# Fitting a minibinder to an amidohydrolase-related protein

This site on an amidohydrolase-related domain-containing protein mixes nonpolar side chains with charges of both signs. A binder must cover the greasy patches without burying a charge that has no partner. The starting point is a helical minibinder of 90 residues. All structures and binding outcomes here are computed, and none is measured.

Target: MPTPAVPTPAANAPAVHTPTVDVHAHVLLPEVEALVAGLPGHAGAREMDARRIGPAALAVNGPMVRDRVPRMTDVALRLAAMDTQGVDVQLVSPSPSHYHYWTDEDTAEKLYRLANEAVAAHCSAAPERLRGLGLVPLQHPEQAVRALDHALEQGLAGVEISSHAPDRELSDPAYESFWTRAGETGAIIFLHPFGCTLDERLDQWYLSNTVGQPTENAVALSHLIFSGVLDRHPRLRLIAAHGGGYLPTHIGRSDHAWSARSDAGAGCAHPPSSYLKRLYFDSLVHDRHVLRELIRAAGADRVLLGSDFPFDMGTEDPVGALRAARLTDSDFHAVRGGNAAALLRKD

Starting binder: MKLDFEDDGESIMLLARMLHPVGYEEFKKYIEENGIADDDVEALKLHGKFFREALKRAVAIEEELEKQGKDVTVEEFLEIFREELRKLYK

The predicted pose of the binder on its target:
Amino acid sequence: MPTPAVPTPAANAPAVHTPTVDVHAHVLLPEVEALVAGLPGHAGAREMDARRIGPAALAVNGPMVRDRVPRMTDVALRLAAMDTQGVDVQLVSPSPSHYHYWTDEDTAEKLYRLANEAVAAHCSAAPERLRGLGLVPLQHPEQAVRALDHALEQGLAGVEISSHAPDRELSDPAYESFWTRAGETGAIIFLHPFGCTLDERLDQWYLSNTVGQPTENAVALSHLIFSGVLDRHPRLRLIAAHGGGYLPTHIGRSDHAWSARSDAGAGCAHPPSSYLKRLYFDSLVHDRHVLRELIRAAGADRVLLGSDFPFDMGTEDPVGALRAARLTDSDFHAVRGGNAAALLRKD
Amino acid sequence: MKLDFEDDGESIMLLARMLHPVGYEEFKKYIEENGIADDDVEALKLHGKFFREALKRAVAIEEELEKQGKDVTVEEFLEIFREELRKLYK
């Protein structure tokens, strides 16, 4: 059903309007941070994050986050910013800083319940404009299945996960029940890394973000492809943040290894590049030529508008960034919102 | 370099953990004064509610000060936020 997003058009004009849908926007969860702040593992986790990010980036990030946090907690401020951007619907997800995959099962139980209920409450204040994603404790694979069900019970569209858990890659057999449940329910899985295990090699010039995040995406997606997870779970609805990082532009090297080497080719039935057509990617690649290549490689039906609202590494004008790619009208409208609207439709 | 995570109510320590140090001391005081466990779910939900309301009030105060031609530093904003949060916990 077309839904007009603008005031009444001129008389007699047919009004068919695909909403503009931003799939990459964050919400702050202060109750999660209060839960974990007093725990024994908290100081070590913060020290690890600080070591990976480095002091110069830490000094910039604090004021940057402070200036933007009201848009992440106040629905009216969020909606006003969305109106300025020409965004009709956001799919909101917790800041990845709330993952806390170092927590034990008892703490993780309280954490995901608090998070999912808080996201649901935020979205319920404007249900025509906001859809939500919850959290699951990937460090506890069986609990993650229950947390996925909890997020769906709260009316969320799915969940956000990192690129890996501390001791497990996404290819680990322990996640088979999680992938099975995600496929059965049609839940959206938003893959958004936090941190990078290249550690202090990335602690200058914000390399933790510009190199680390795209690298973590490339690793995680490669695990899902080469291990056969996407073959075994064909109904997964997975969105990769940041255009899937480095993987789509370098997928030809993966194809070559798949065909040339038994150790790379044993786990998945098809060339790795064919699986780009089985995934979704946000548009947040900061380069119109990279965006056009992503669309060519994955298909225009697989790319979703993303802004990384409200952080400085995102875009304040996601629609304008998409226009700069000079797509066909059909592809522009699909990426701007048609693809995401179809993905978010219940049933 | 060594970063101090315990007493820093400032944005430097909030990096990937957002505003964690900001407002946590007010929550701690509330639960200690009332004999509440620090993992009590209802107290944590109340903190989330008060945090959001205090932040909303702090933004409104900042906007009013800016109308008066006053620049509000990051440190001044955080103190306004803490004061509004303390009022809510009374």

Each candidate is built on, and compared with, the best design so far.

## L15F

Binder Leu15, in helix 1, rests against target Leu58. L15F strengthens predicted binding and is carried forward. The pose shifts, and the ring meets target Val65, Arg66 and Val69, probably covering this patch better than leucine can.

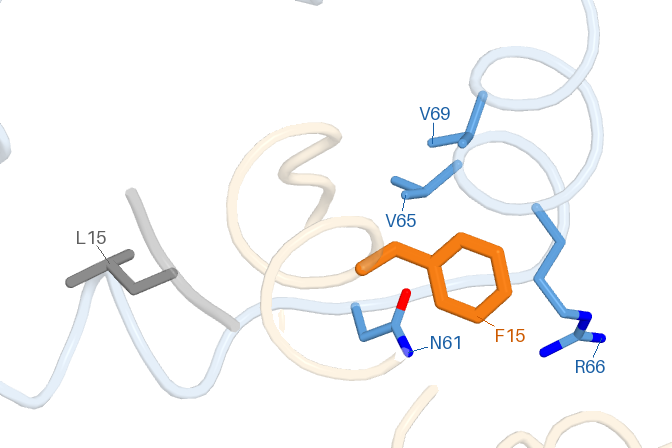
L15F near target Val65, Arg66 and Val69, with the old side chain gray, the new one orange and target residues blue. The close-ups each come from a single predicted structure, whose polar contacts are dashed; the discussion ignores those that don't recur across predictions.

## L14A/D39E

Binder Leu14, in helix 1, grazes target Ala57, Leu58 and Val60, while binder Asp39, in a loop, forms a salt bridge with target Lys110. With L14A/D39E, modelled binding holds about steady, and the pair is not kept. The alanine contacts target Leu58, and the glutamate touches Lys110 without the bridge, suggesting that this charge pair is dispensable.

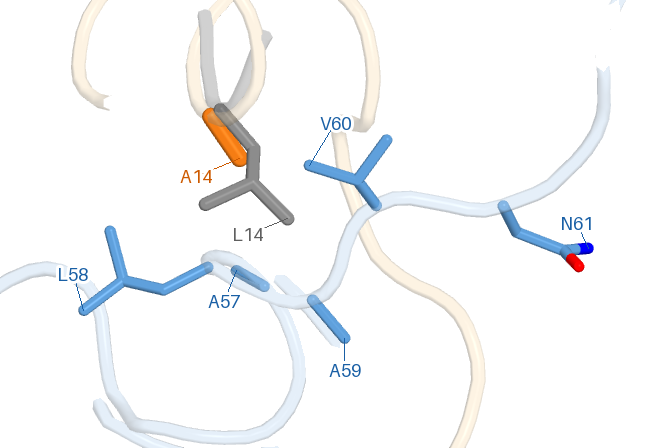
L14A beside target Ala57, Leu58 and Val60.

## I12V

Binder Ile12, in helix 1, lies against target Arg68, Val69 and Phe311. In the I12V variant, predicted recognition roughly equals that of the best design so far, so isoleucine stays. Valine trades target Val69 for Val65 and retains the other partners, apparently an even exchange.

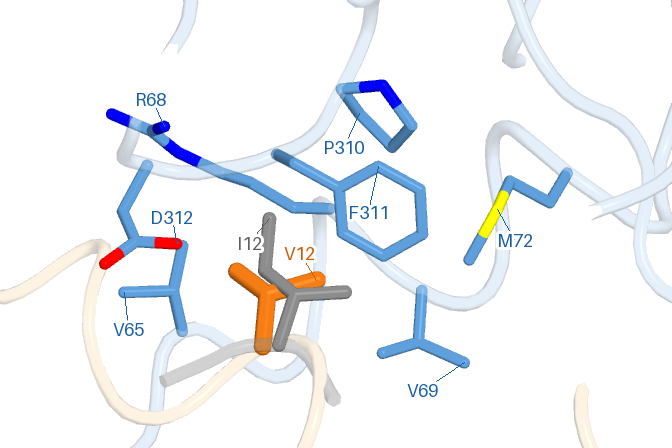
I12V among target Val65, Arg68, Val69 and Phe311.

## T73A

Binder Thr73, in a loop, only brushes target Arg66. T73A leaves predicted binding essentially unchanged and is not adopted. Alanine is just as peripheral, so the threonine hydroxyl probably adds little.

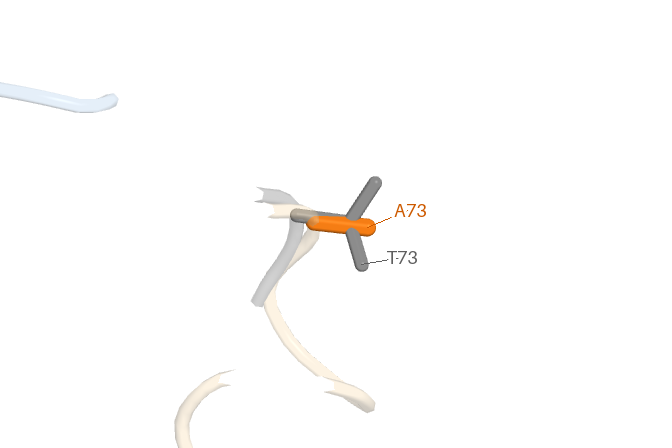
T73A, with no target residue near enough to draw.

## D8E

Binder Asp8 sits in a loop with no lasting target contact. If we introduce D8E, computed binding stays about level, and aspartate is retained. The longer glutamate just reaches target Leu58, which offers a carboxylate no obvious benefit.

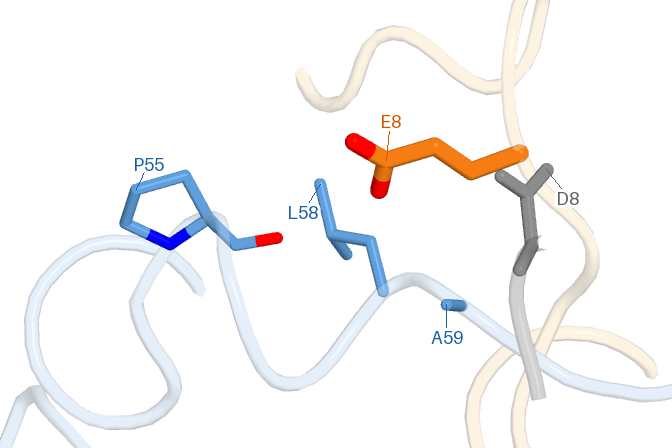
D8E near target Pro55, Leu58 and Ala59.

## F15Y/K45I

Binder Phe15 covers target Val65, Arg66 and Val69. Binder Lys45, in helix 2, lies along target Leu114 and pairs with target Glu117. In the F15Y/K45I variant, predicted recognition is far poorer, and both mutations are dropped.

Tyrosine loses the Arg66 contact, and isoleucine keeps Leu114 but cannot form the salt bridge. The cost could come from a hydroxyl on a nonpolar patch, the missing charge pair, or both.

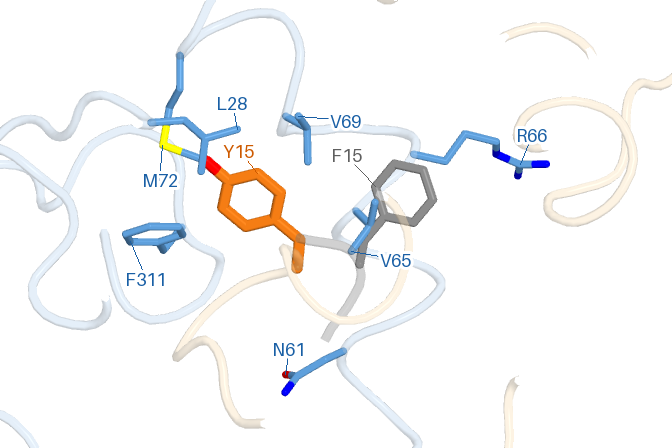
F15Y near target Val65, Arg66 and Val69.

## D39S/V72L

In the binder's loops, Asp39 pairs with target Lys110, and Val72 makes a backbone hydrogen bond to target Arg66. D39S/V72L weakens predicted binding and is set aside.

Serine replaces the salt bridge with a hydrogen bond, while leucine only skims Arg66, without the backbone bond. Since L14A/D39E tolerates losing the bridge, the change at binder position 72 is the likelier cause, though it is not isolated.

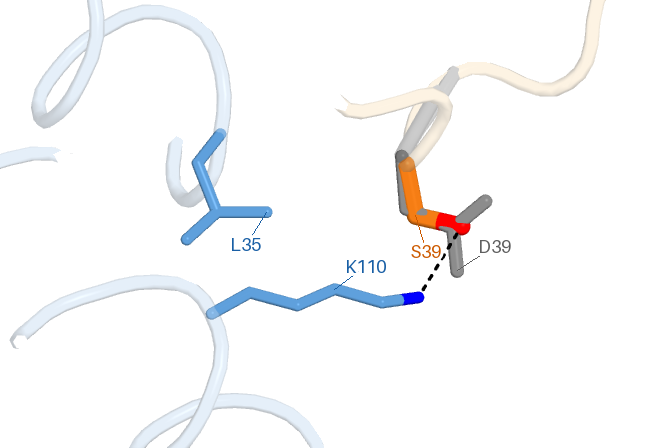
D39S beside target Leu35 and Lys110.

## F27T

Binder Phe27, in helix 1, leans on target Ala34. With F27T, the prediction is much looser binding, so phenylalanine stays. Threonine makes no stable target contact, and the binder adopts a different pose. The ring may brace the binder's own helices, a job poorly suited to a small, β-branched residue.

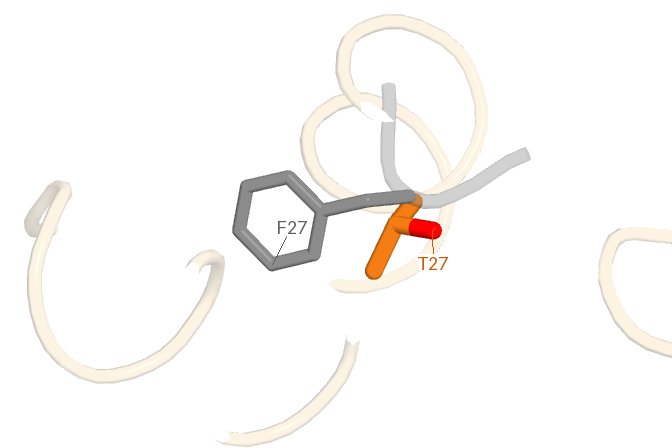
F27T, with the old binder laid onto the new pose and no target residue within drawing range.

## L55K

Binder Leu55, in helix 2, sits against target Pro70. In the L55K variant, modelled recognition falls far below that of the best design so far, and the mutation is discarded. Lysine merely grazes target Val69 and Thr73, and binder Phe15 loses target Arg66 and Val69. A charge is probably costly to bury in this largely nonpolar spot.

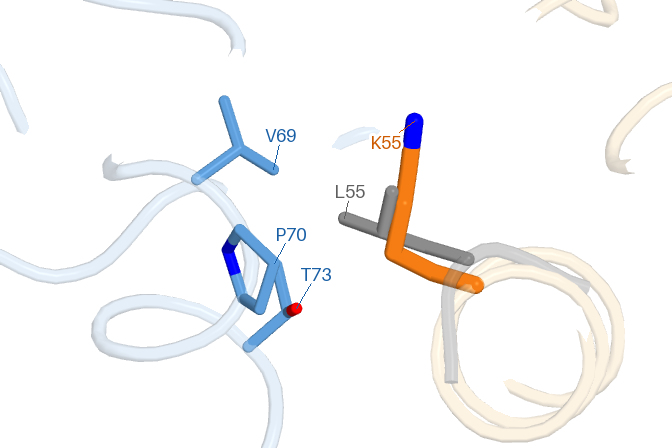
L55K facing target Val69, Pro70 and Thr73.

## F51R

Binder Phe51, in helix 2, covers target Pro30. F51R greatly weakens predicted binding and is rejected. Arginine still reaches the proline, but binder Phe15 again parts from target Arg66 and Val69. An aromatic face likely suits the proline ring better than a flexible, charged chain does.

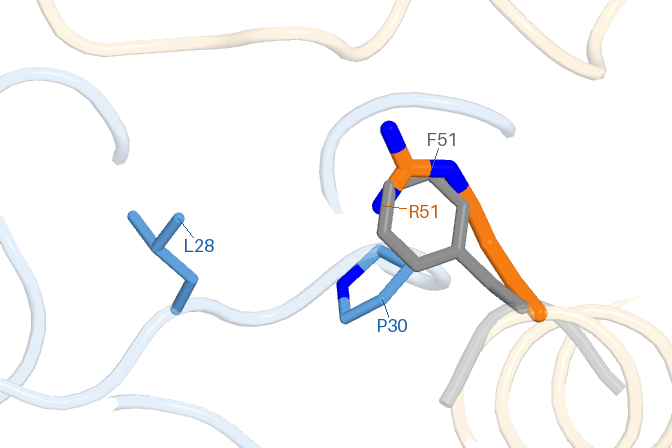
F51R next to target Leu28 and Pro30.

## R52Y

Binder Arg52, in helix 2, contacts target Pro30 and Thr73 and forms a salt bridge with target Glu31. If we introduce R52Y, we see looser binding in the model, so arginine remains. Tyrosine preserves the packing and hydrogen-bonds to the backbone of target Leu28, which apparently does not repay the lost charge pair.

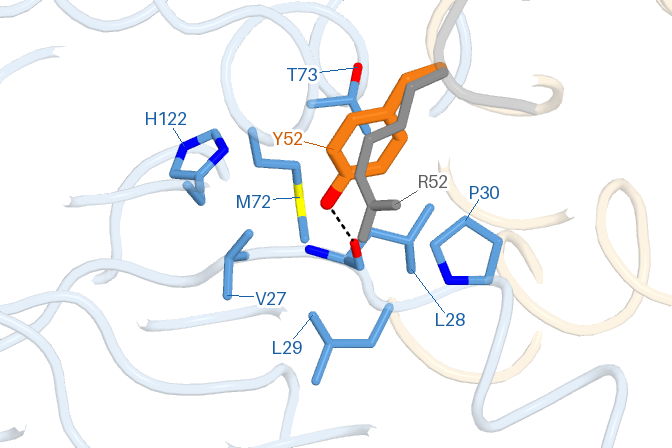
R52Y near target Leu28, Pro30 and Thr73.

## L14Y

Binder Leu14 lightly touches target Ala57, Leu58 and Val60. In the L14Y variant, predicted recognition is poorer, and the mutation is not kept. Tyrosine finds no steady partner. Binder Arg17 gains target Phe194, but binder Phe15 loses target Arg66 and Val69, so the added bulk may unseat helix 1.

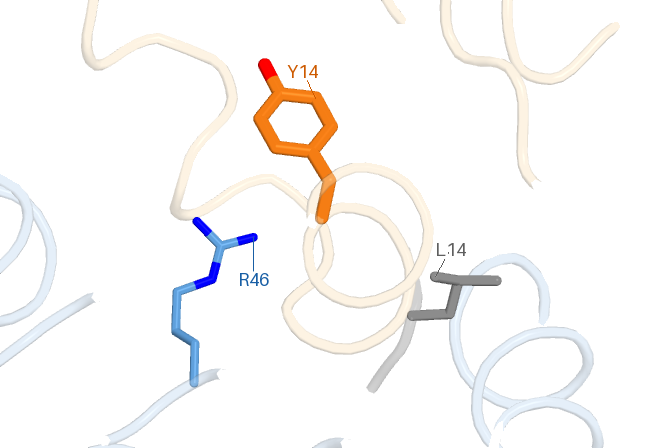
L14Y with target Arg46.

## L14A

This candidate trims binder Leu14, at the fringe of target Ala57, Leu58 and Val60, with no accompanying mutation. L14A leaves computed binding about the same and is not adopted. Alanine settles against target Leu58. The position appears to accept a smaller side chain more readily than a larger one.

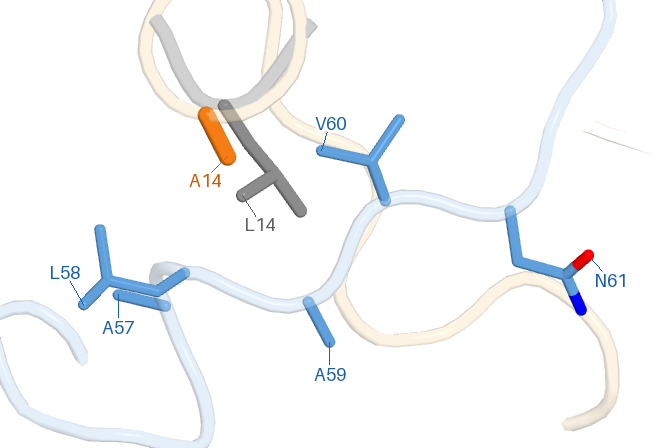
L14A alongside target Ala57, Leu58 and Val60.

## R52K/E66Q

Binder Arg52 engages target Pro30, Glu31 and Thr73, while binder Glu66, further along helix 2, brushes target Arg66. With R52K/E66Q, binding is expected to loosen, and the pair is dropped.

Lysine holds only target Thr73, and glutamine has no persistent contact. As with R52Y, the Glu31 bridge disappears, hinting that arginine's reach and shape matter beyond its charge, although E66Q may share the blame.

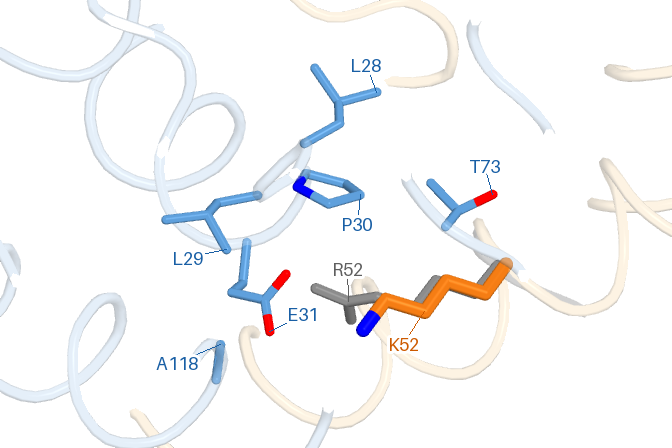
R52K near target Pro30, Glu31 and Thr73.

## I12V/H20Y

In helix 1, binder Ile12 contacts target Arg68, Val69 and Phe311, and binder His20 contacts target Leu28 and Glu33. In the I12V/H20Y variant, predicted recognition improves over the best design so far, and both mutations are kept.

Valine retains Arg68 and Phe311, and tyrosine retains only Glu33. Because I12V alone is about neutral, H20Y probably supplies the gain, by itself or together with valine. The contacts do not explain why. Binder Phe27 also leaves target Ala34, suggesting that F27T disturbs more than that contact.

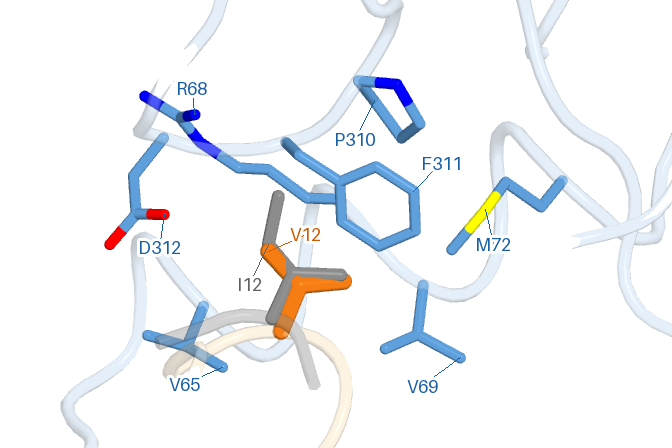
I12V near target Arg68, Val69 and Phe311.

## L15F/I12V/H20Y

The best design overall carries L15F, I12V and H20Y. It is predicted to bind far better than the starting binder, and its interface is modelled with confidence.

Final binder: MKLDFEDDGESVMLFARMLYPVGYEEFKKYIEENGIADDDVEALKLHGKFFREALKRAVAIEEELEKQGKDVTVEEFLEIFREELRKLYK

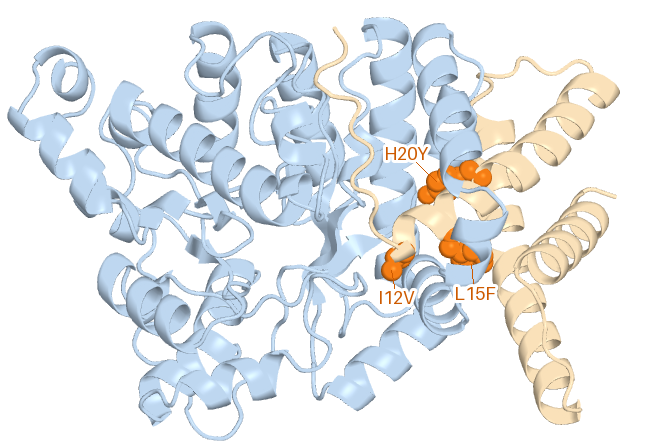
The final complex, with the target pale blue, the binder pale orange and the side chains changed by I12V, L15F and H20Y as orange spheres.

The predictions favor a nonpolar centre: binder Phe15 against target Arg66 and Val69, binder Phe51 on target Pro30, and binder Leu55 on target Pro70. They also favor a branched aliphatic residue at binder position 12 near target Phe311, tyrosine at 20 (tried only with Val12), and phenylalanine at 27, possibly as structural support.

Around that centre, they favor binder Arg52 paired with target Glu31. Binder Lys45 on target Glu117 and the backbone bond from binder Val72 to target Arg66 also seem worth preserving, though that evidence comes from double mutations. The modest changes tried at binder positions 8 and 73 make little difference. In the binder, the predictions argue against positive charge at 51 or 55, a small polar residue at 27, a bulky ring at 14, and replacing the arginine at 52.